Nanobody design against a Deinococcus DNA-binding protein

The starting design is a nanobody (VHH) of 126 residues that sits against a Deinococcus DNA-binding protein, meeting it with the CDR2 and CDR3 loops. The target sequence may be a single domain of that protein.

Target sequence: MTTHSDYRFPSGEPVPPIMTVADVVRWLGISRDAVYDAIQTGDLPCRKLTRRQYLVTPQAVMAWLEPK

Starting design: QVQLQESGGGLVQAGGSLRLSCAASGGTLSDYNVAWFRQAPGKAREFAAGIRRVFSRTDYEDSVKGRFTISRDNAKNTMYLQMNSLKPEDTAVYYCAAKDGKIIPRRWRREDLDYWGKGTQVTVSS

The predicted pose of the binder on its target:
């Protein structure tokens, strides 16, 4: 069940195993709106903490970016 | 802002090969999602191949998969489409296109691309 993927921010720092929207934006260099849109459509699996606070895993981000 | 110029089109016999080039200026191609579209006579402009900026993921339309290869040379700021095993149904005007790399394309629709080249004609004879 555990992946050995070693994803890193552009700074070289490892991404956390549980990421905020800001972490995803920083990791991928994409807009915050693109992340929120993917959450709202259900394309990016997440855990909702509060009204506007979401947690995602790097694995969920990778599943989001696979072609259909 | 970014300007795209295709080249490399021409007349080729079925079974032949061509390589198309798309040179970019006014912007850096590696910051964009980039794609080739094609428009056959009497048909809509349709996706053929693309590179998503994030992870440099490539996508191909089913009818060209295995025969066409999209690539990018960042030093030359140029995208390529290598077309092998060409068929008469590949006859079309081929366009390069780009979209801001901060966007993730889920589908490669014509209306979602912002920047377009003028096109280059590819004609495949029997």

Numbering is sequential along each chain and follows no antibody scheme. The effect of each change is inferred from a prediction model's assessment of the interface, so structures and outcomes alike are computed, not measured.

In the binder's CDR2, Phe55 lies against target Trp27, Leu28, Met62 and Leu65, while Val54 touches Leu28. Binder Arg53 hydrogen-bonds to the target backbone at Leu28 and Gly29, and Arg52 and Arg57 do so at Leu65. In CDR3, Lys102 rests on target Ile30, Ile104 lies against Ile30, Trp64 and Leu65, and Arg106 forms a salt bridge with Asp43. Each candidate changes one binder residue in the working design, meaning the best so far, and is compared with it.

1. Lys102Leu makes the nanobody far less likely to bind, by the model. In CDR3, the lysine lies along target Ile30 while its backbone hydrogen-bonds to that of Ser31. With leucine, the model cannot place the binder reliably. Leucine could in principle keep both interactions, so the contacts do not explain the loss, though lysine's charge or unbranched shape may matter. The starting design remains the working design.

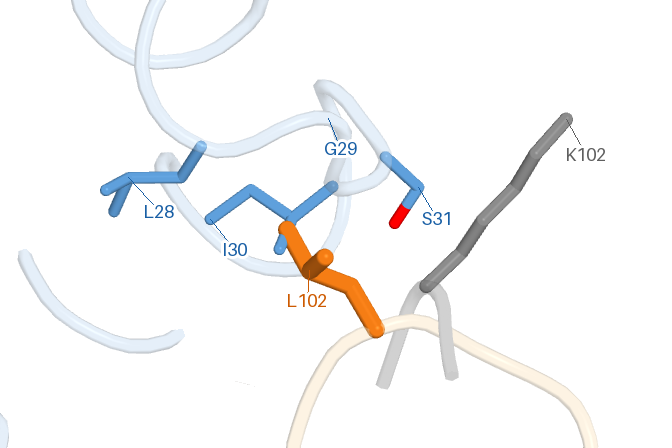
Lys102Leu, laid onto the earlier design's pose, near target Leu28, Gly29, Ile30 and Ser31, with the old side chain gray, the new one orange and target residues blue. Dashes in these pictures mark polar contacts in a single prediction; some don't hold up in repeat predictions, and the text doesn't count them.

2. With Phe55Gly, predicted binding becomes much less likely. The phenylalanine ring in CDR2 covers a hydrophobic patch formed by target Trp27, Leu28, Met62 and Leu65, and without it no dependable pose emerges. Glycine has no side chain to cover that surface and may also loosen the loop. The change is dropped.

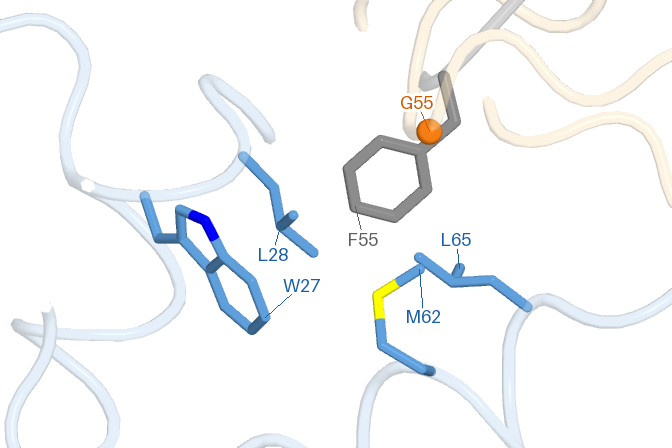
Phe55Gly beside target Trp27, Leu28, Met62 and Leu65.

3. Arg57Ile gives a candidate that is more likely to bind, by the model. The arginine in CDR2 hydrogen-bonds to the backbone of target Leu65 and leans on Glu66 and Pro67. Isoleucine gives up that bond and the Glu66 contact, settling against Leu65 and Pro67. A compact hydrocarbon side chain probably suits these nonpolar neighbours better than a long, flexible, charged one. This candidate becomes the working design.

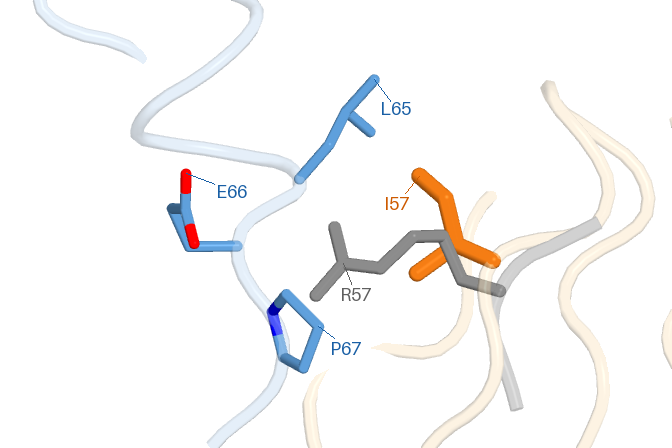
Arg57Ile beside target Leu65, Glu66 and Pro67.

4. The model rates Phe55Met as less likely to bind. Methionine still reaches target Trp27 and Met62 but loses the ring's contacts with Leu28 and Leu65, although binder Val54 now touches Leu65. Being hydrophobic appears insufficient here, since a narrow, flexible chain covers less of the patch than a broad, flat ring. Phe55 stays.

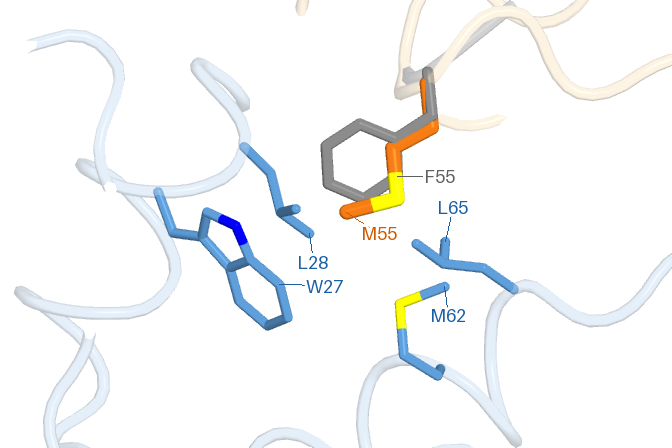
Phe55Met with target Trp27, Leu28, Met62 and Leu65.

5. Ile103Thr raises the predicted likelihood of binding. This CDR3 position only grazes target Ala34 with either side chain, so its own contacts do not account for the gain. Nearby, however, binder Arg106 acquires a hydrogen bond to the backbone of target Trp64. The smaller, more polar threonine may let the loop sit a little differently, helping its neighbour. The working design now carries Arg57Ile and Ile103Thr.

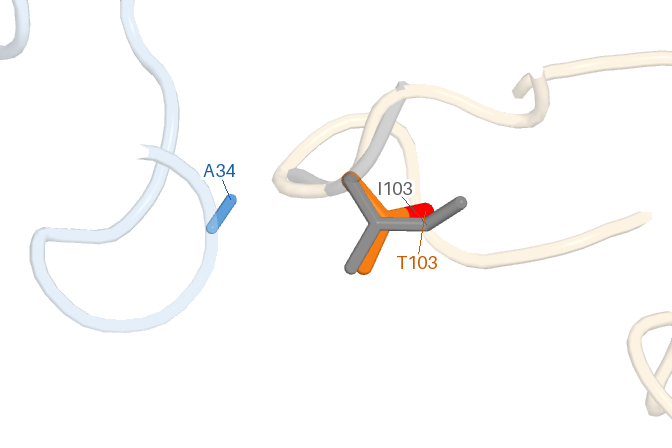
Ile103Thr near target Ala34.

6. Phe55Met, now made with Thr103 in place, leaves the binder less likely to bind in the model. As before, methionine keeps target Trp27 and Met62 and lets go of Leu28 and Leu65. The bond from binder Arg106 to the Trp64 backbone also disappears. The same result in both backgrounds supports the reading that this patch prefers the ring, and the change is set aside.

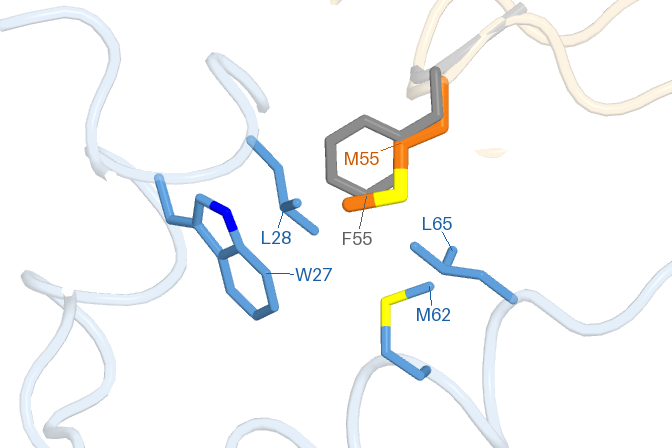
Phe55Met in the Thr103 background, with target Trp27, Leu28, Met62 and Leu65.

7. After Ile104Val, the candidate is about as likely to bind as the working design, by the model. Isoleucine in CDR3 fits against target Ile30, Trp64 and Leu65. Valine, one carbon shorter, keeps Ile30 and Trp64 but no longer reaches Leu65. That contact seems dispensable as long as a branched hydrophobic side chain holds the rest. With no clear gain, Ile104 is retained.

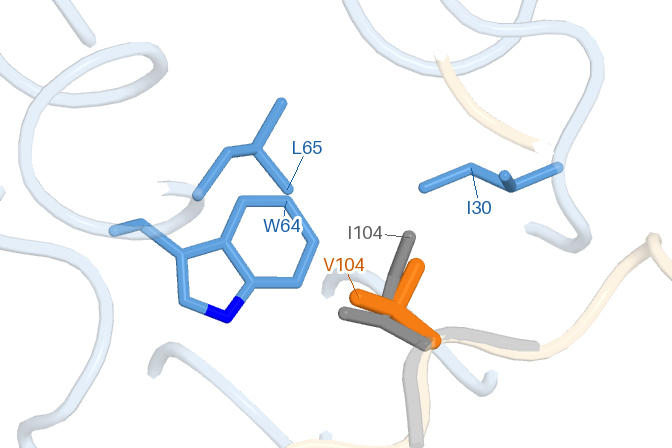
Ile104Val among target Ile30, Trp64 and Leu65.

8. Ile57Asp is predicted to be far less likely to bind. Where isoleucine rests on target Leu65 and Pro67, aspartate only brushes Leu65. The working design's hydrogen bond from binder Arg52 to the backbone of target Glu66 is lost as well. A short, charged side chain is probably a poor match for this nonpolar surface, and the nearby acidic Glu66 may repel it. Ile57 stays.

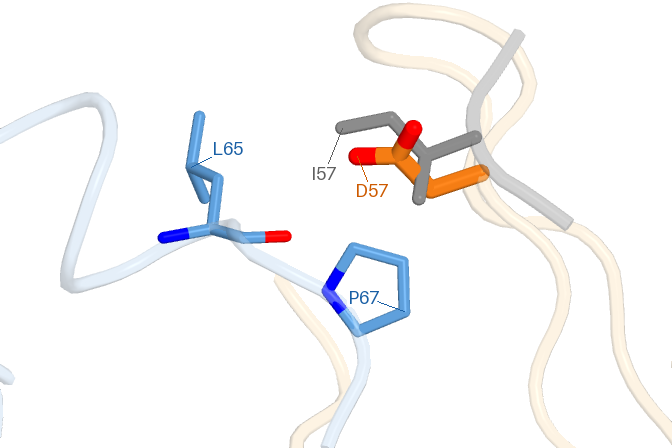
Ile57Asp next to target Leu65 and Pro67.

9. Arg106Leu sharply lowers the modelled chance of binding. The CDR3 arginine lies against target Asp43, forms a salt bridge with it and hydrogen-bonds to the Trp64 backbone. Leucine touches both residues but can make neither polar interaction, which likely leaves the aspartate's charge poorly compensated. The working design's bonds from binder Arg52 and Asp59 to the backbone of target Glu66 and Lys68, respectively, also go. The change is not kept.

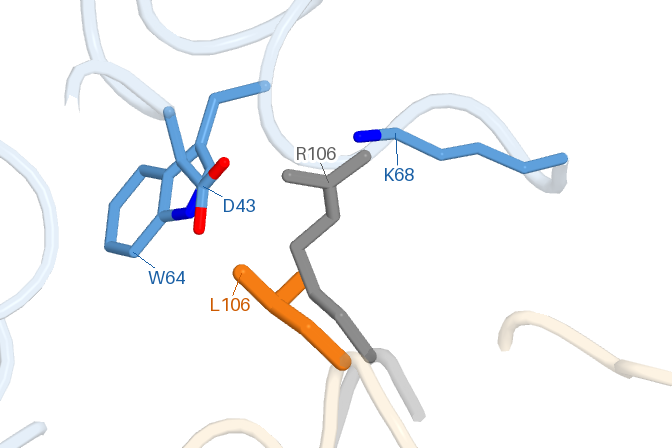
Arg106Leu with target Asp43, Trp64 and Lys68.

10. By the model, Ile104Asn is less likely to bind. Asparagine stays against target Trp64 but loses Ile30 and Leu65. Binder Val54 picks up Leu65, while the Arg52 and Asp59 bonds to the target backbone at Glu66 and Lys68 are lost. Since valine is tolerated here, the cost probably comes from putting a polar amide among hydrophobic side chains and losing Ile30. The working design keeps Ile104.

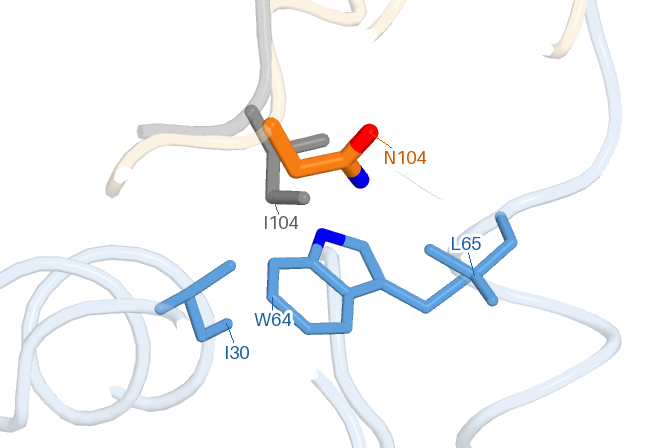
Ile104Asn among target Ile30, Trp64 and Leu65.

11. Arg107Glu leaves the predicted likelihood of binding essentially unchanged. In the working design, this CDR3 arginine also forms a salt bridge with target Asp43, whereas glutamate makes only glancing contact with target Lys68. That even a charge reversal is tolerated suggests the bridge adds little, perhaps because binder Arg106 already pairs with Asp43. A salt bridge in a predicted structure need not be an important one. Arg107 is retained.

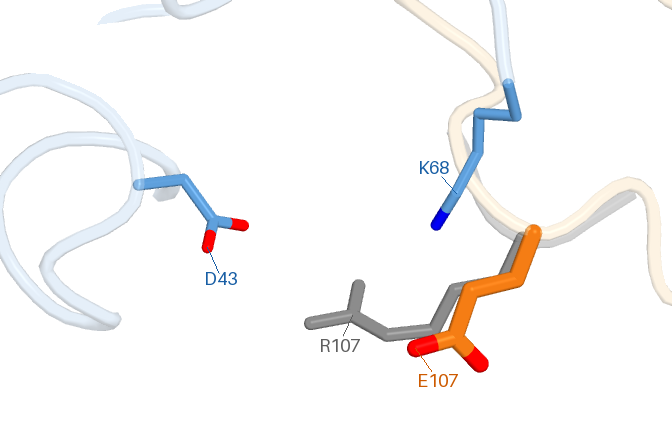
Arg107Glu near target Asp43 and Lys68.

12. With Arg106Trp, the design is much less likely to bind, according to the model. Tryptophan spreads across target Asp43, Trp64 and Lys68, but the salt bridge and the hydrogen bond to the Trp64 backbone are gone. Taken with the leucine result, this suggests that the position needs arginine's charge and hydrogen-bond donors, and that added bulk cannot replace them. Arg106 stays.

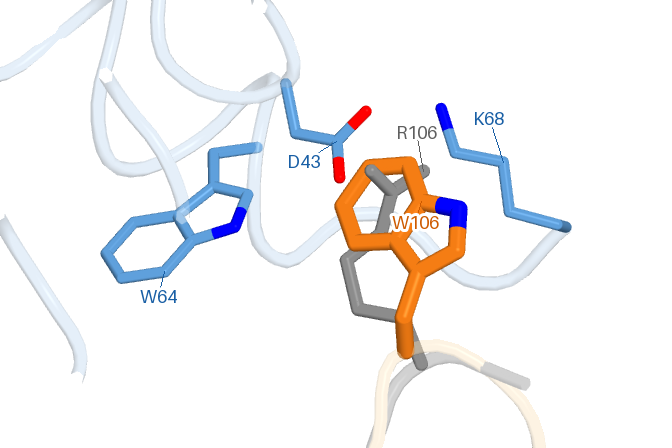
Arg106Trp with target Asp43, Trp64 and Lys68.

13. Ile57Trp comes out less likely to bind in the prediction. Tryptophan keeps target Leu65 and Pro67 and extends to Met62 and Glu66, yet binder Arg52 and Asp59 lose their bonds to the target backbone at Glu66 and Lys68. The large ring may nudge CDR2 away from the target's C-terminal stretch. Among the residues tried here, a modest hydrophobic one appears to fit best, and Ile57 remains.

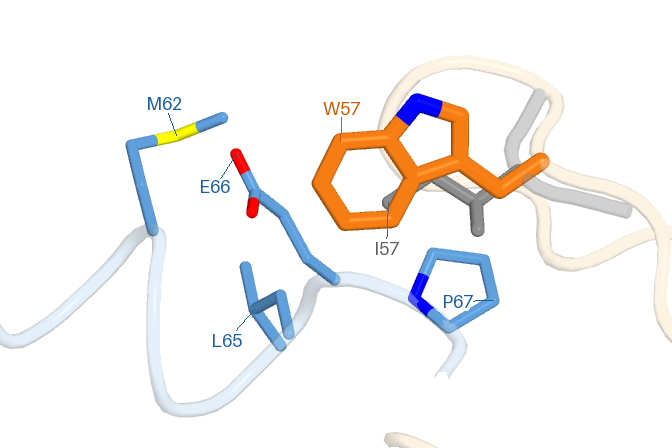
Ile57Trp beside target Met62, Leu65, Glu66 and Pro67.

14. Arg53Val makes binding far less likely, by the model. The CDR2 arginine hydrogen-bonds to the backbone of target Leu28 and Gly29, where a helix gives way to a loop. Such helix ends often expose carbonyl oxygens that suit a positively charged donor. Valine is short, has no side-chain donor and keeps no consistent contact with the target, which probably explains the drop. The Arg52 and Asp59 bonds to target Glu66 and Lys68 vanish too, and the change is discarded.

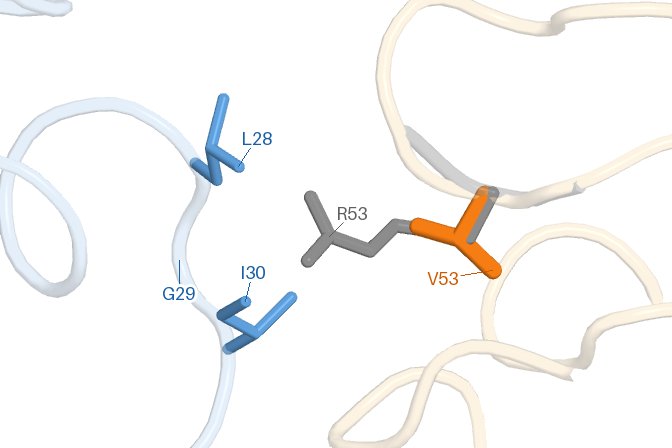
Arg53Val near target Leu28, Gly29 and Ile30.

15. For Phe55Val, the predicted chance of binding falls steeply. The model finds no reliable placement once the ring against target Trp27, Leu28, Met62 and Leu65 is gone. Valine is hydrophobic but probably too short to span the patch. This fits a need for size and breadth: methionine covers part of the surface and costs less than valine or glycine. Phe55 is kept.

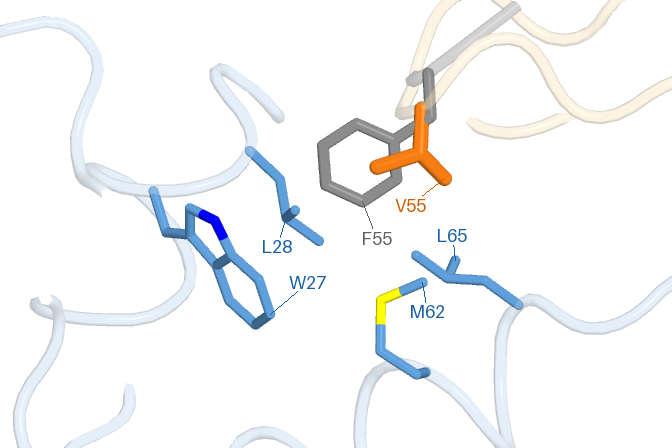
Phe55Val beside target Trp27, Leu28, Met62 and Leu65.

16. Arg53Lys yields a candidate that the model considers far less likely to bind. Lysine keeps the positive charge and the bond to the backbone of target Gly29, but loses the bond to Leu28. Binder Val54 gains contact with target Leu65, while Arg52 and Asp59 lose their bonds to Glu66 and Lys68. Charge alone is apparently not enough: arginine's longer reach and forked guanidinium group may be needed to bridge neighbouring carbonyls. Arg53 stays.

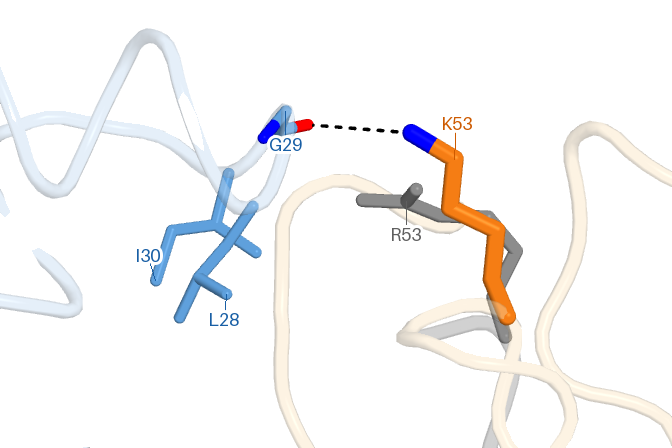
Arg53Lys near target Leu28, Gly29 and Ile30.

The best design overall is candidate 5, which carries Arg57Ile and Ile103Thr. By the model it is far more likely to bind than the starting design, although its interface is predicted with only moderate confidence.

Final design: QVQLQESGGGLVQAGGSLRLSCAASGGTLSDYNVAWFRQAPGKAREFAAGIRRVFSITDYEDSVKGRFTISRDNAKNTMYLQMNSLKPEDTAVYYCAAKDGKTIPRRWRREDLDYWGKGTQVTVSS

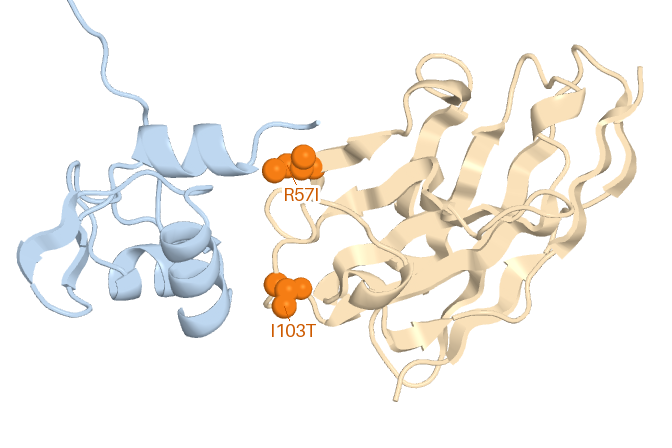
The whole final complex, with the target pale blue, the binder pale orange and the changed side chains, Ile57 and Thr103, as orange spheres.

The predictions favor a binder that covers the target's hydrophobic surface and secures its edges with well-placed polar groups. For the hydrophobic part, they favor phenylalanine at binder position 55 over target Trp27, Leu28, Met62 and Leu65, isoleucine at 57 against Leu65 and Pro67, and isoleucine or valine at 104 against Ile30 and Trp64. For the polar part, they favor arginine at 53 for the target backbone at Leu28 and Gly29, and arginine at 106 for Asp43 and the Trp64 backbone. Lysine is preferred to leucine at 102 and threonine to isoleucine at 103, for less certain reasons, while 107 tolerates a reversed charge.

The predictions argue against smaller or more flexible side chains at 55, an acidic or bulky one at 57, a polar amide at 104, and hydrophobic replacements for Arg53 or Arg106. At 53, even lysine is a poor substitute in the model.